Antibody Fv variants against a Massilia lipocalin-like domain-containing protein

The target was a lipocalin-like domain-containing protein from Massilia, possibly a single domain of it: MTAPVIATLALAALPAWADAPADYEQAVVGKWRLTAALDGADVTSLDEKEAQRLVGRVFTIRRDAITFGDRKCGPSEFEAESVEPRMFVREQFHADAAKLHLPSPVTVVDLSCTSVFIKNAVTLVIAWKGWFFDAVRVKR

The starting Fv, numbered sequentially along each chain, was: VH: QVQLVQSGAEVKKPGASVKVSCKASGYTSLYDDTHWVRQAPGQGLEWMGYIRRHGGRKKYNEKFKGKATMTSDTSASTAYMELSSLRSDDTAVYYCARDSPTIHTMAYWGQGTTVTVSS VL: DIVMTQSPSTLSASVGDRVTITCKASQSIGDNLAWYQQKPGKAPKLLISDAKKLQSGVPSRFSGSGSGTEFTLTISSLQPDDFATYFCQQVNSYPFTFGQGTKLEIK

Predicted starting complex, target first:
Amino acid sequence: MTAPVIATLALAALPAWADAPADYEQAVVGKWRLTAALDGADVTSLDEKEAQRLVGRVFTIRRDAITFGDRKCGPSEFEAESVEPRMFVREQFHADAAKLHLPSPVTVVDLSCTSVFIKNAVTLVIAWKGWFFDAVRVKR
Amino acid sequence: QVQLVQSGAEVKKPGASVKVSCKASGYTSLYDDTHWVRQAPGQGLEWMGYIRRHGGRKKYNEKFKGKATMTSDTSASTAYMELSSLRSDDTAVYYCARDSPTIHTMAYWGQGTTVTVSS
Amino acid sequence: DIVMTQSPSTLSASVGDRVTITCKASQSIGDNLAWYQQKPGKAPKLLISDAKKLQSGVPSRFSGSGSGTEFTLTISSLQPDDFATYFCQQVNSYPFTFGQGTKLEIK
């Protein structure tokens, strides 16, 4: 039986979610198809048209690199934190969390060149160049 | 806008240490990285490492491990770099520079701190 | 470490000239390339990020191109204010190495 007390603090909406760092890495490592451009921060590298053109493309998270199109950054140094999304997104990304539909609290996984939010078991919200994207894991 | 203001020039003897400060004002994030860059007289630019403002994440260029120590005071919006066991070849201008969570390039630079090591 | 090699090391040109500076990476860095301008006694100034993205307040005569291993900074019509040293930097992987610099001298 997984730890029932997590429901009070960690809100185990993610049954496979564990406290160990390796579980966070495994949860985000993989290929992720962007399914929607949700919102942009107050200051962005992308305008809305540019963000929409990224929908459908695959964002790849590996321990040694993050790749998206021609862009490669990394290596990845995973660091996870449980945060209250409204304040965190406003303060750290200068953005509004309202359109992101994140759980509260949400696990943010800080990567070397961007951050991702674990929205649920099958979806991330990926921050990229000042925009936020829903993403689903690509099957094998 | 972000401004980075560094501490003033230092003249030190070999064997001493020096601590350079870099205070940020304007838009900031706990996920901002403060980078340190060295420029010896008449030379190019050399990346020394970074420290993330919150959480203590840092990465040193291996060349400077043991020489440089980076720390951060989040409440004062100030990053520090300490150079230990100074030698004459540590004479250089030391810059701090900062990126942001939405742009991963060193967009903002301090004015530089000249450290001179001489007998 | 990724080695960044700039060419030429020194470039002499006249006001109004088109100037091209090249930066080569020892391995692919995607578009993780920045260009900086540095004047004597001053901190570097970011001109271009992500290989091609012109920074706010930088004159439109500056442009960047390239991806992978070969990159170019172009000044379409050289002005007196452009006399400086130019550096490229890769931000693909640690350590974030710089090119050795290109000194642009006005004839």

All structures and outcomes here came from computational prediction, and real binding may differ.

In round 1, VH S29E in CDR-H1 was predicted to diminish binding greatly. The serine had rested against target helix residue Q92, hydrogen bonding to its side chain and backbone. The variant could not be placed reliably on the target, so it is only an inference that glutamate was too long or too charged for this spot. The starting Fv remained the working design.

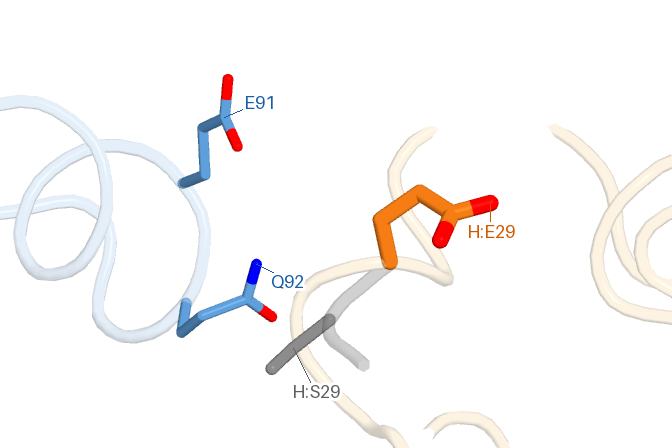
VH S29E laid onto the earlier pose beside target E91 and Q92, with the old side chain gray, the new one orange and target residues blue. Dashes in these pictures mark polar contacts in a single prediction; only those that persist from model to model count as bonds in the text.

Round 2 made VH S100Y in CDR-H3, which was predicted to boost binding. Serine had made no consistent contact, whereas tyrosine lay against target V43, probably because its ring could reach and cover that nonpolar loop residue. Elsewhere, VH R52 gained hydrogen bonds to the backbone of target L111 and S112, while VH R57 lost its salt bridge to target E79. The mutation entered the working design.

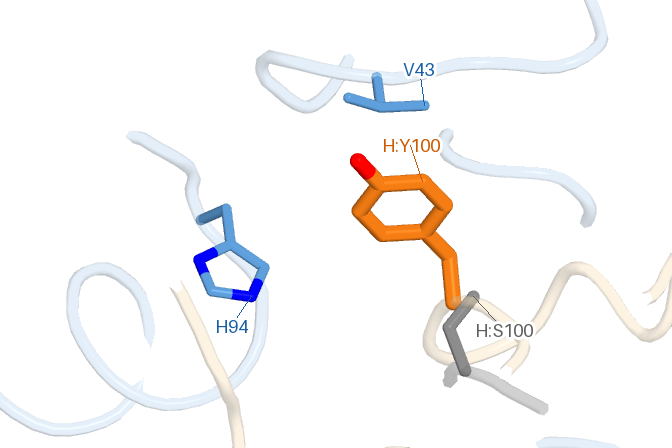
VH S100Y with target V43 and H94.

VH P101N, at the next CDR-H3 position, was predicted to be deleterious in round 3. Proline had packed against target F93. Asparagine instead touched target G130 and hydrogen bonded to the backbone of V43, and the hydrogen bonds from VH S29 to the target Q92 side chain and from VH Y31 to target E81 disappeared. The new polar contact apparently could not replace proline's nonpolar ring or its restraint on the loop. Proline was kept.

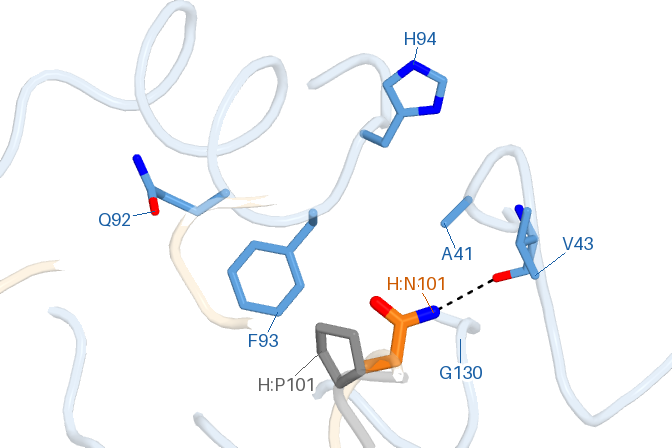
VH P101N among target V43, Q92, F93, H94 and G130.

Round 4 paired VH I103E in CDR-H3 with VL D50S in CDR-L2, and the variant was predicted to bind much more weakly. Isoleucine had nestled against target V43, T44 and K129, while aspartate had hydrogen bonded to target S45 and formed a salt bridge with K129. No dependable complex emerged for the variant. Putting a charge in a nonpolar contact and removing a salt bridge could each have contributed. Neither mutation was retained.

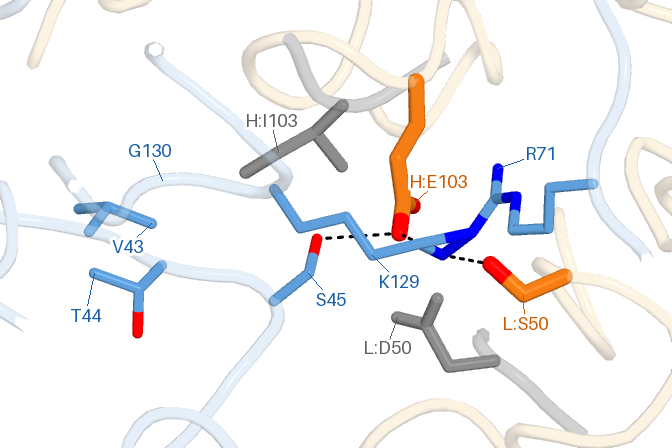
VH I103E and VL D50S with target V43, T44, S45, R71 and K129.

In round 5, the CDR-H3 pair VH Y100T and T102N was predicted to diminish binding. Threonine at VH 100 only grazed target V43. Asparagine at VH 102 still touched target F93 and kept the main-chain hydrogen bond with K129, but lacked threonine's packing against target T114, A127 and W128 and its other bonds to the K129 and G130 backbone. Either loss could have mattered, and the working design was unchanged.

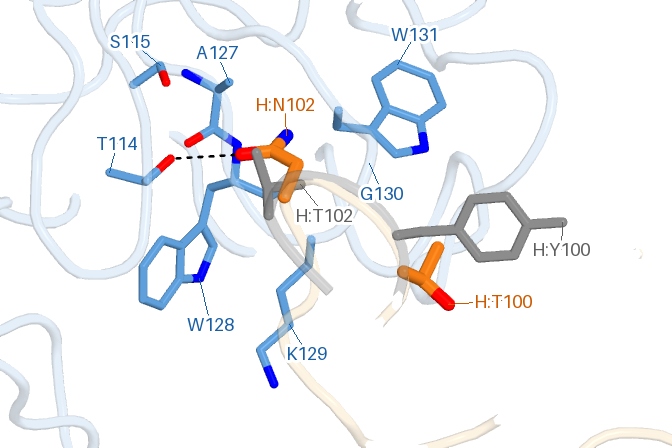
VH Y100T and T102N with target T114, A127, W128, K129 and G130.

Round 6 combined VH Y100S with VL N92R in CDR-L3; together they were predicted to be deleterious. Returning to serine gave up the contact with target V43. VL N92 had hydrogen bonded with target D70 and R71, whereas arginine lay against target K72, bringing positive charges together. Repulsion was plausible, but undoing round 2 might alone have explained the result. Both mutations were dropped.

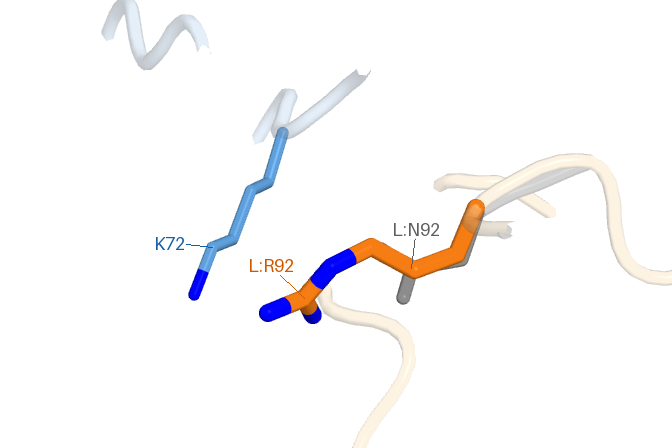
VL N92R beside target K72, with the earlier binder laid onto the new pose.

With VH L30N in CDR-H1 and VL Y94I in CDR-L3, the round 7 variant was predicted to bind more tightly. VH 30 kept its backbone hydrogen bond to target Q92 but no longer packed against it. At VL 94, tyrosine had skimmed target G74 and S112, and isoleucine found no regular partner. VH H54 and R57 also rearranged their contacts. These changes did not readily explain the gain, but both mutations joined VH S100Y in the working design.

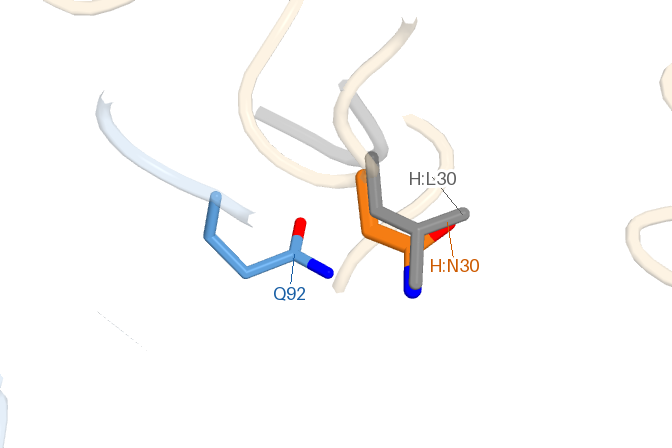
VH L30N next to target Q92.

Round 8 introduced VH R52V in CDR-H2 and VH I103W, which were predicted to diminish binding sharply. Arginine had formed a salt bridge with target D110 and hydrogen bonds to the L111 and S112 backbone, none of which a short, nonpolar valine could supply. Tryptophan met target V43 and S45 but lost isoleucine's contacts with T44, K129 and G130, perhaps because of its bulk. Their separate costs were unresolved, and the pair was set aside.

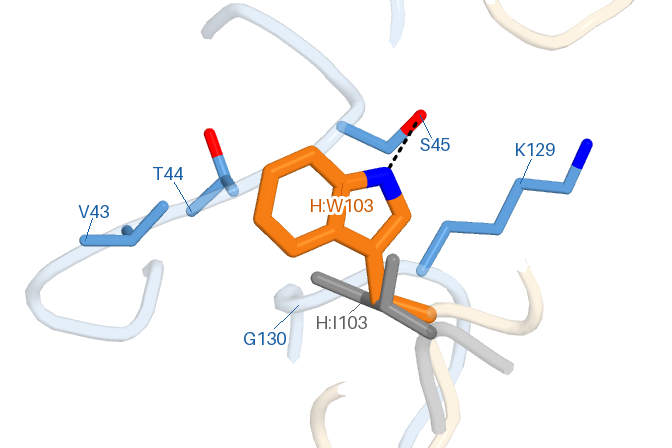
VH I103W with target V43, T44, S45, K129 and G130.

In round 9, VH Y31W in CDR-H1 was predicted to be strongly deleterious. Tyrosine had sat against target F88, Q92, F93 and D110 while hydrogen bonding to E81. Tryptophan kept that packing and added target V108, but lost the E81 bond, and VH R52 lost its bond to the target L111 backbone. Extra ring surface seemed a poor substitute for a well-placed hydroxyl, and tyrosine stayed.

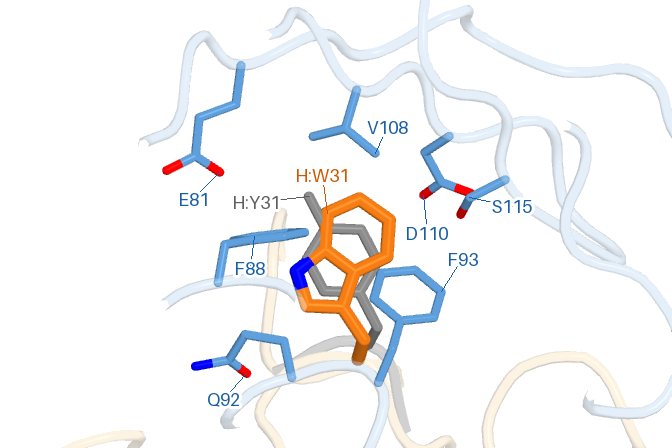
VH Y31W among target E81, F88, Q92, F93, V108 and D110.

The round 10 variant, VH S29V, was predicted to bind far more weakly. Valine has no hydroxyl, and it held none of serine's contacts with target Q92. The neighboring VH N30 and Y31 also lost their hydrogen bonds to target Q92 and E81, respectively. Together with round 1, this suggested that a small hydrogen bond donor helped to seat CDR-H1. Serine was retained.

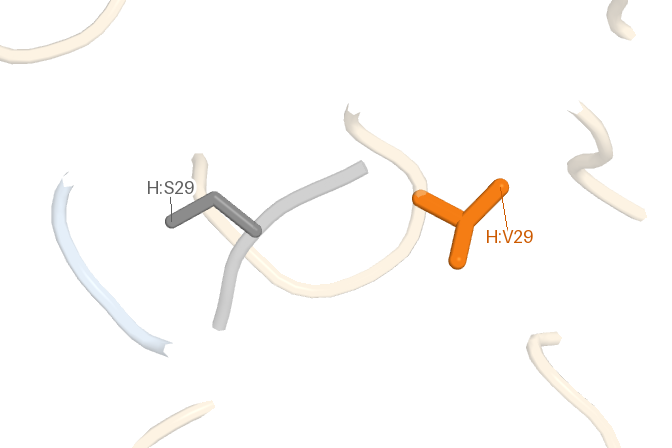
VH S29V, with the earlier binder laid onto the new pose.

Round 11 tested VH I103S, which was predicted to diminish binding greatly. Isoleucine had spanned target V43, T44, K129 and G130, while serine merely brushed S45. Next door, VH T102 lost its main-chain hydrogen bond with target K129. The branched hydrophobic side chain probably filled the space between these target loops and steadied CDR-H3, and it remained in the working design.

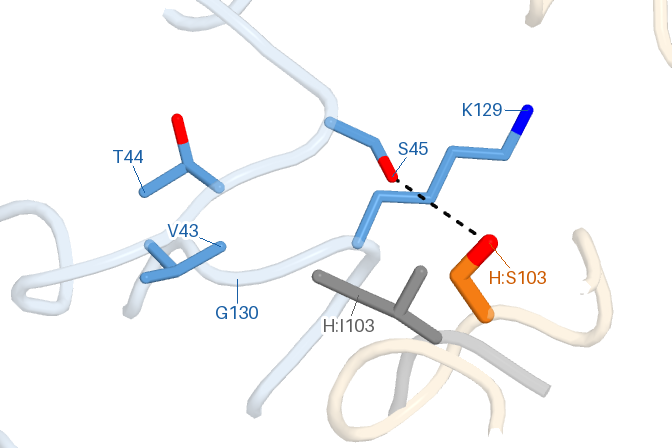
VH I103S with target V43, T44, S45, K129 and G130.

In round 12, VL I94Y restored the starting residue and was predicted to be beneficial. Where isoleucine had lacked a lasting contact, the longer tyrosine reached target C73. VH Y27 gained a hydrogen bond to target D42, and VH R57 exchanged a bond to the target S112 backbone for bonds to that of S76 and E77. Tyrosine was carried forward. The working design now differed from that of round 2 only by VH L30N, which pointed to that mutation as the source of the gain in round 7.

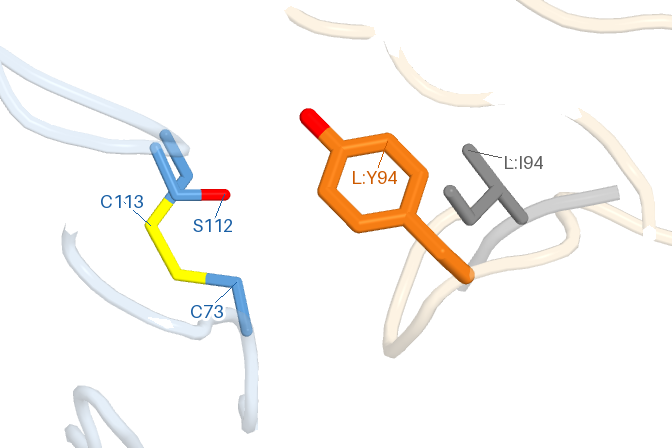
VL I94Y beside target C73, S112 and C113.

VH Y31F, in round 13, was predicted to be highly deleterious. Phenylalanine preserved the ring contacts with target F88, Q92, F93 and D110, but without a hydroxyl it could not hydrogen bond to E81. As with tryptophan, VH R52 also lost its bond to the target L111 backbone. Both aromatic replacements thus implied that packing alone was not enough here. Tyrosine was kept.

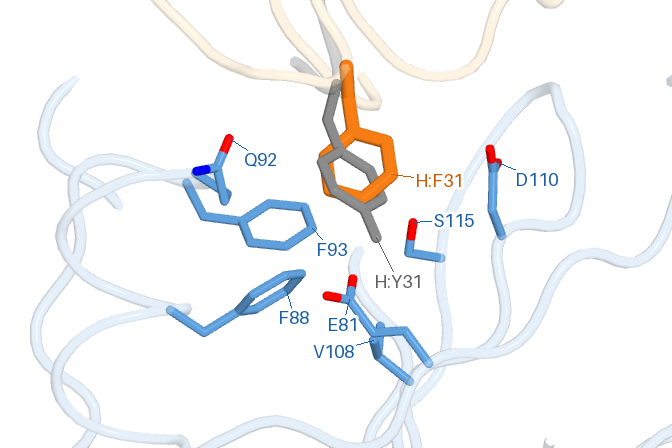
VH Y31F among target E81, F88, Q92, F93 and D110.

Round 14 repeated VH Y100T and T102N on the updated working design, and the variant was predicted to bind much more weakly. Threonine lost tyrosine's contacts with target V43 and H94. Asparagine touched target A127 and bonded to the backbone of W128 and K129, but gave up packing against T114 and W128 and the bond to G130. VH H104 and VL N92 also lost hydrogen bonds to target R71, suggesting a wider disturbance. As in round 5, neither mutation could be singled out, and neither was adopted.

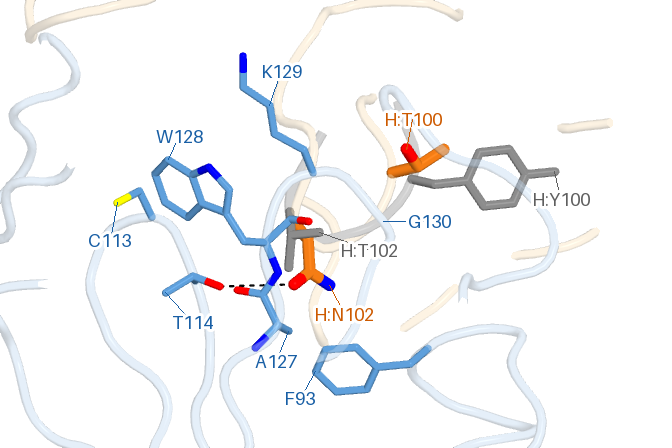
VH Y100T and T102N with target F93, T114, A127, W128, K129 and G130.

In round 15, VH R52L was predicted to diminish binding severely. Leucine made only glancing contact with target D110, without arginine's salt bridge or its hydrogen bonds to the L111 and S112 backbone. Nearby, VH H54 and R57 lost some contacts too. Like valine in round 8, leucine offered neither charge nor side-chain donors, which this acidic site appeared to need. Arginine stayed.

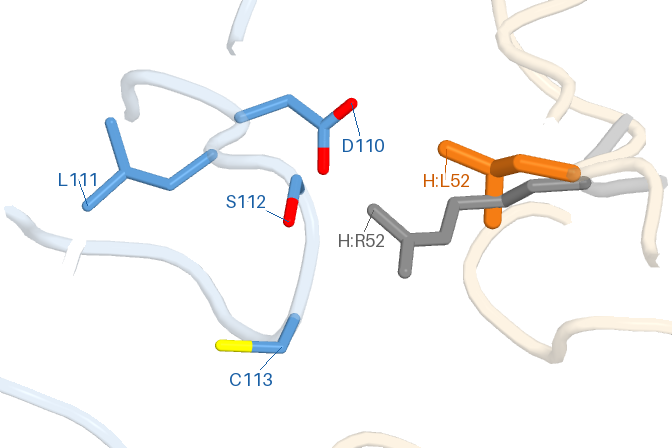
VH R52L beside target D110, L111, S112 and C113.

The best design overall was that of round 12, which carried VH L30N and S100Y and was predicted to bind much more tightly than the start: VH: QVQLVQSGAEVKKPGASVKVSCKASGYTSNYDDTHWVRQAPGQGLEWMGYIRRHGGRKKYNEKFKGKATMTSDTSASTAYMELSSLRSDDTAVYYCARDYPTIHTMAYWGQGTTVTVSS VL: DIVMTQSPSTLSASVGDRVTITCKASQSIGDNLAWYQQKPGKAPKLLISDAKKLQSGVPSRFSGSGSGTEFTLTISSLQPDDFATYFCQQVNSYPFTFGQGTKLEIK

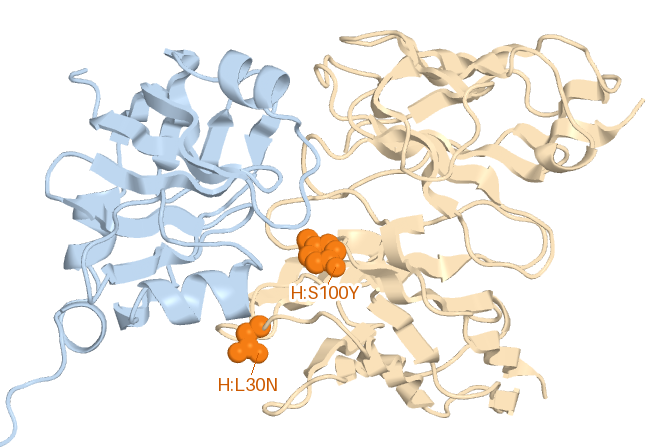
The final complex, with the target pale blue, the binder pale orange and the side chains that differ from the start as orange spheres.

The predictions favored an interface carried largely by the VH loops. In CDR-H1, they favored a small hydroxyl side chain at VH 29 against target Q92, and tyrosine at VH 31, with its ring on target F88 and F93 and its hydroxyl on E81. Asparagine was preferred to leucine at VH 30 for unclear reasons. In CDR-H2, arginine at VH 52 matched target D110 and the adjoining backbone. CDR-H3 did best with tyrosine at VH 100 on target V43, proline at VH 101 on target F93, and isoleucine at VH 103 between the target's V43 and K129 loops. Tyrosine was preferred to isoleucine at VL 94, near target C73. VH T102, VL D50 and VL N92 made polar contacts that looked worth preserving, although they were changed only alongside other positions.

The predictions argued against glutamate or valine at VH 29, rings without the hydroxyl at VH 31, aliphatic residues at VH 52, and small polar residues at VH 100, 101 or 103. Paired mutations gave weaker warnings against charge or great bulk at VH 103 and against a positive side chain beside target K72.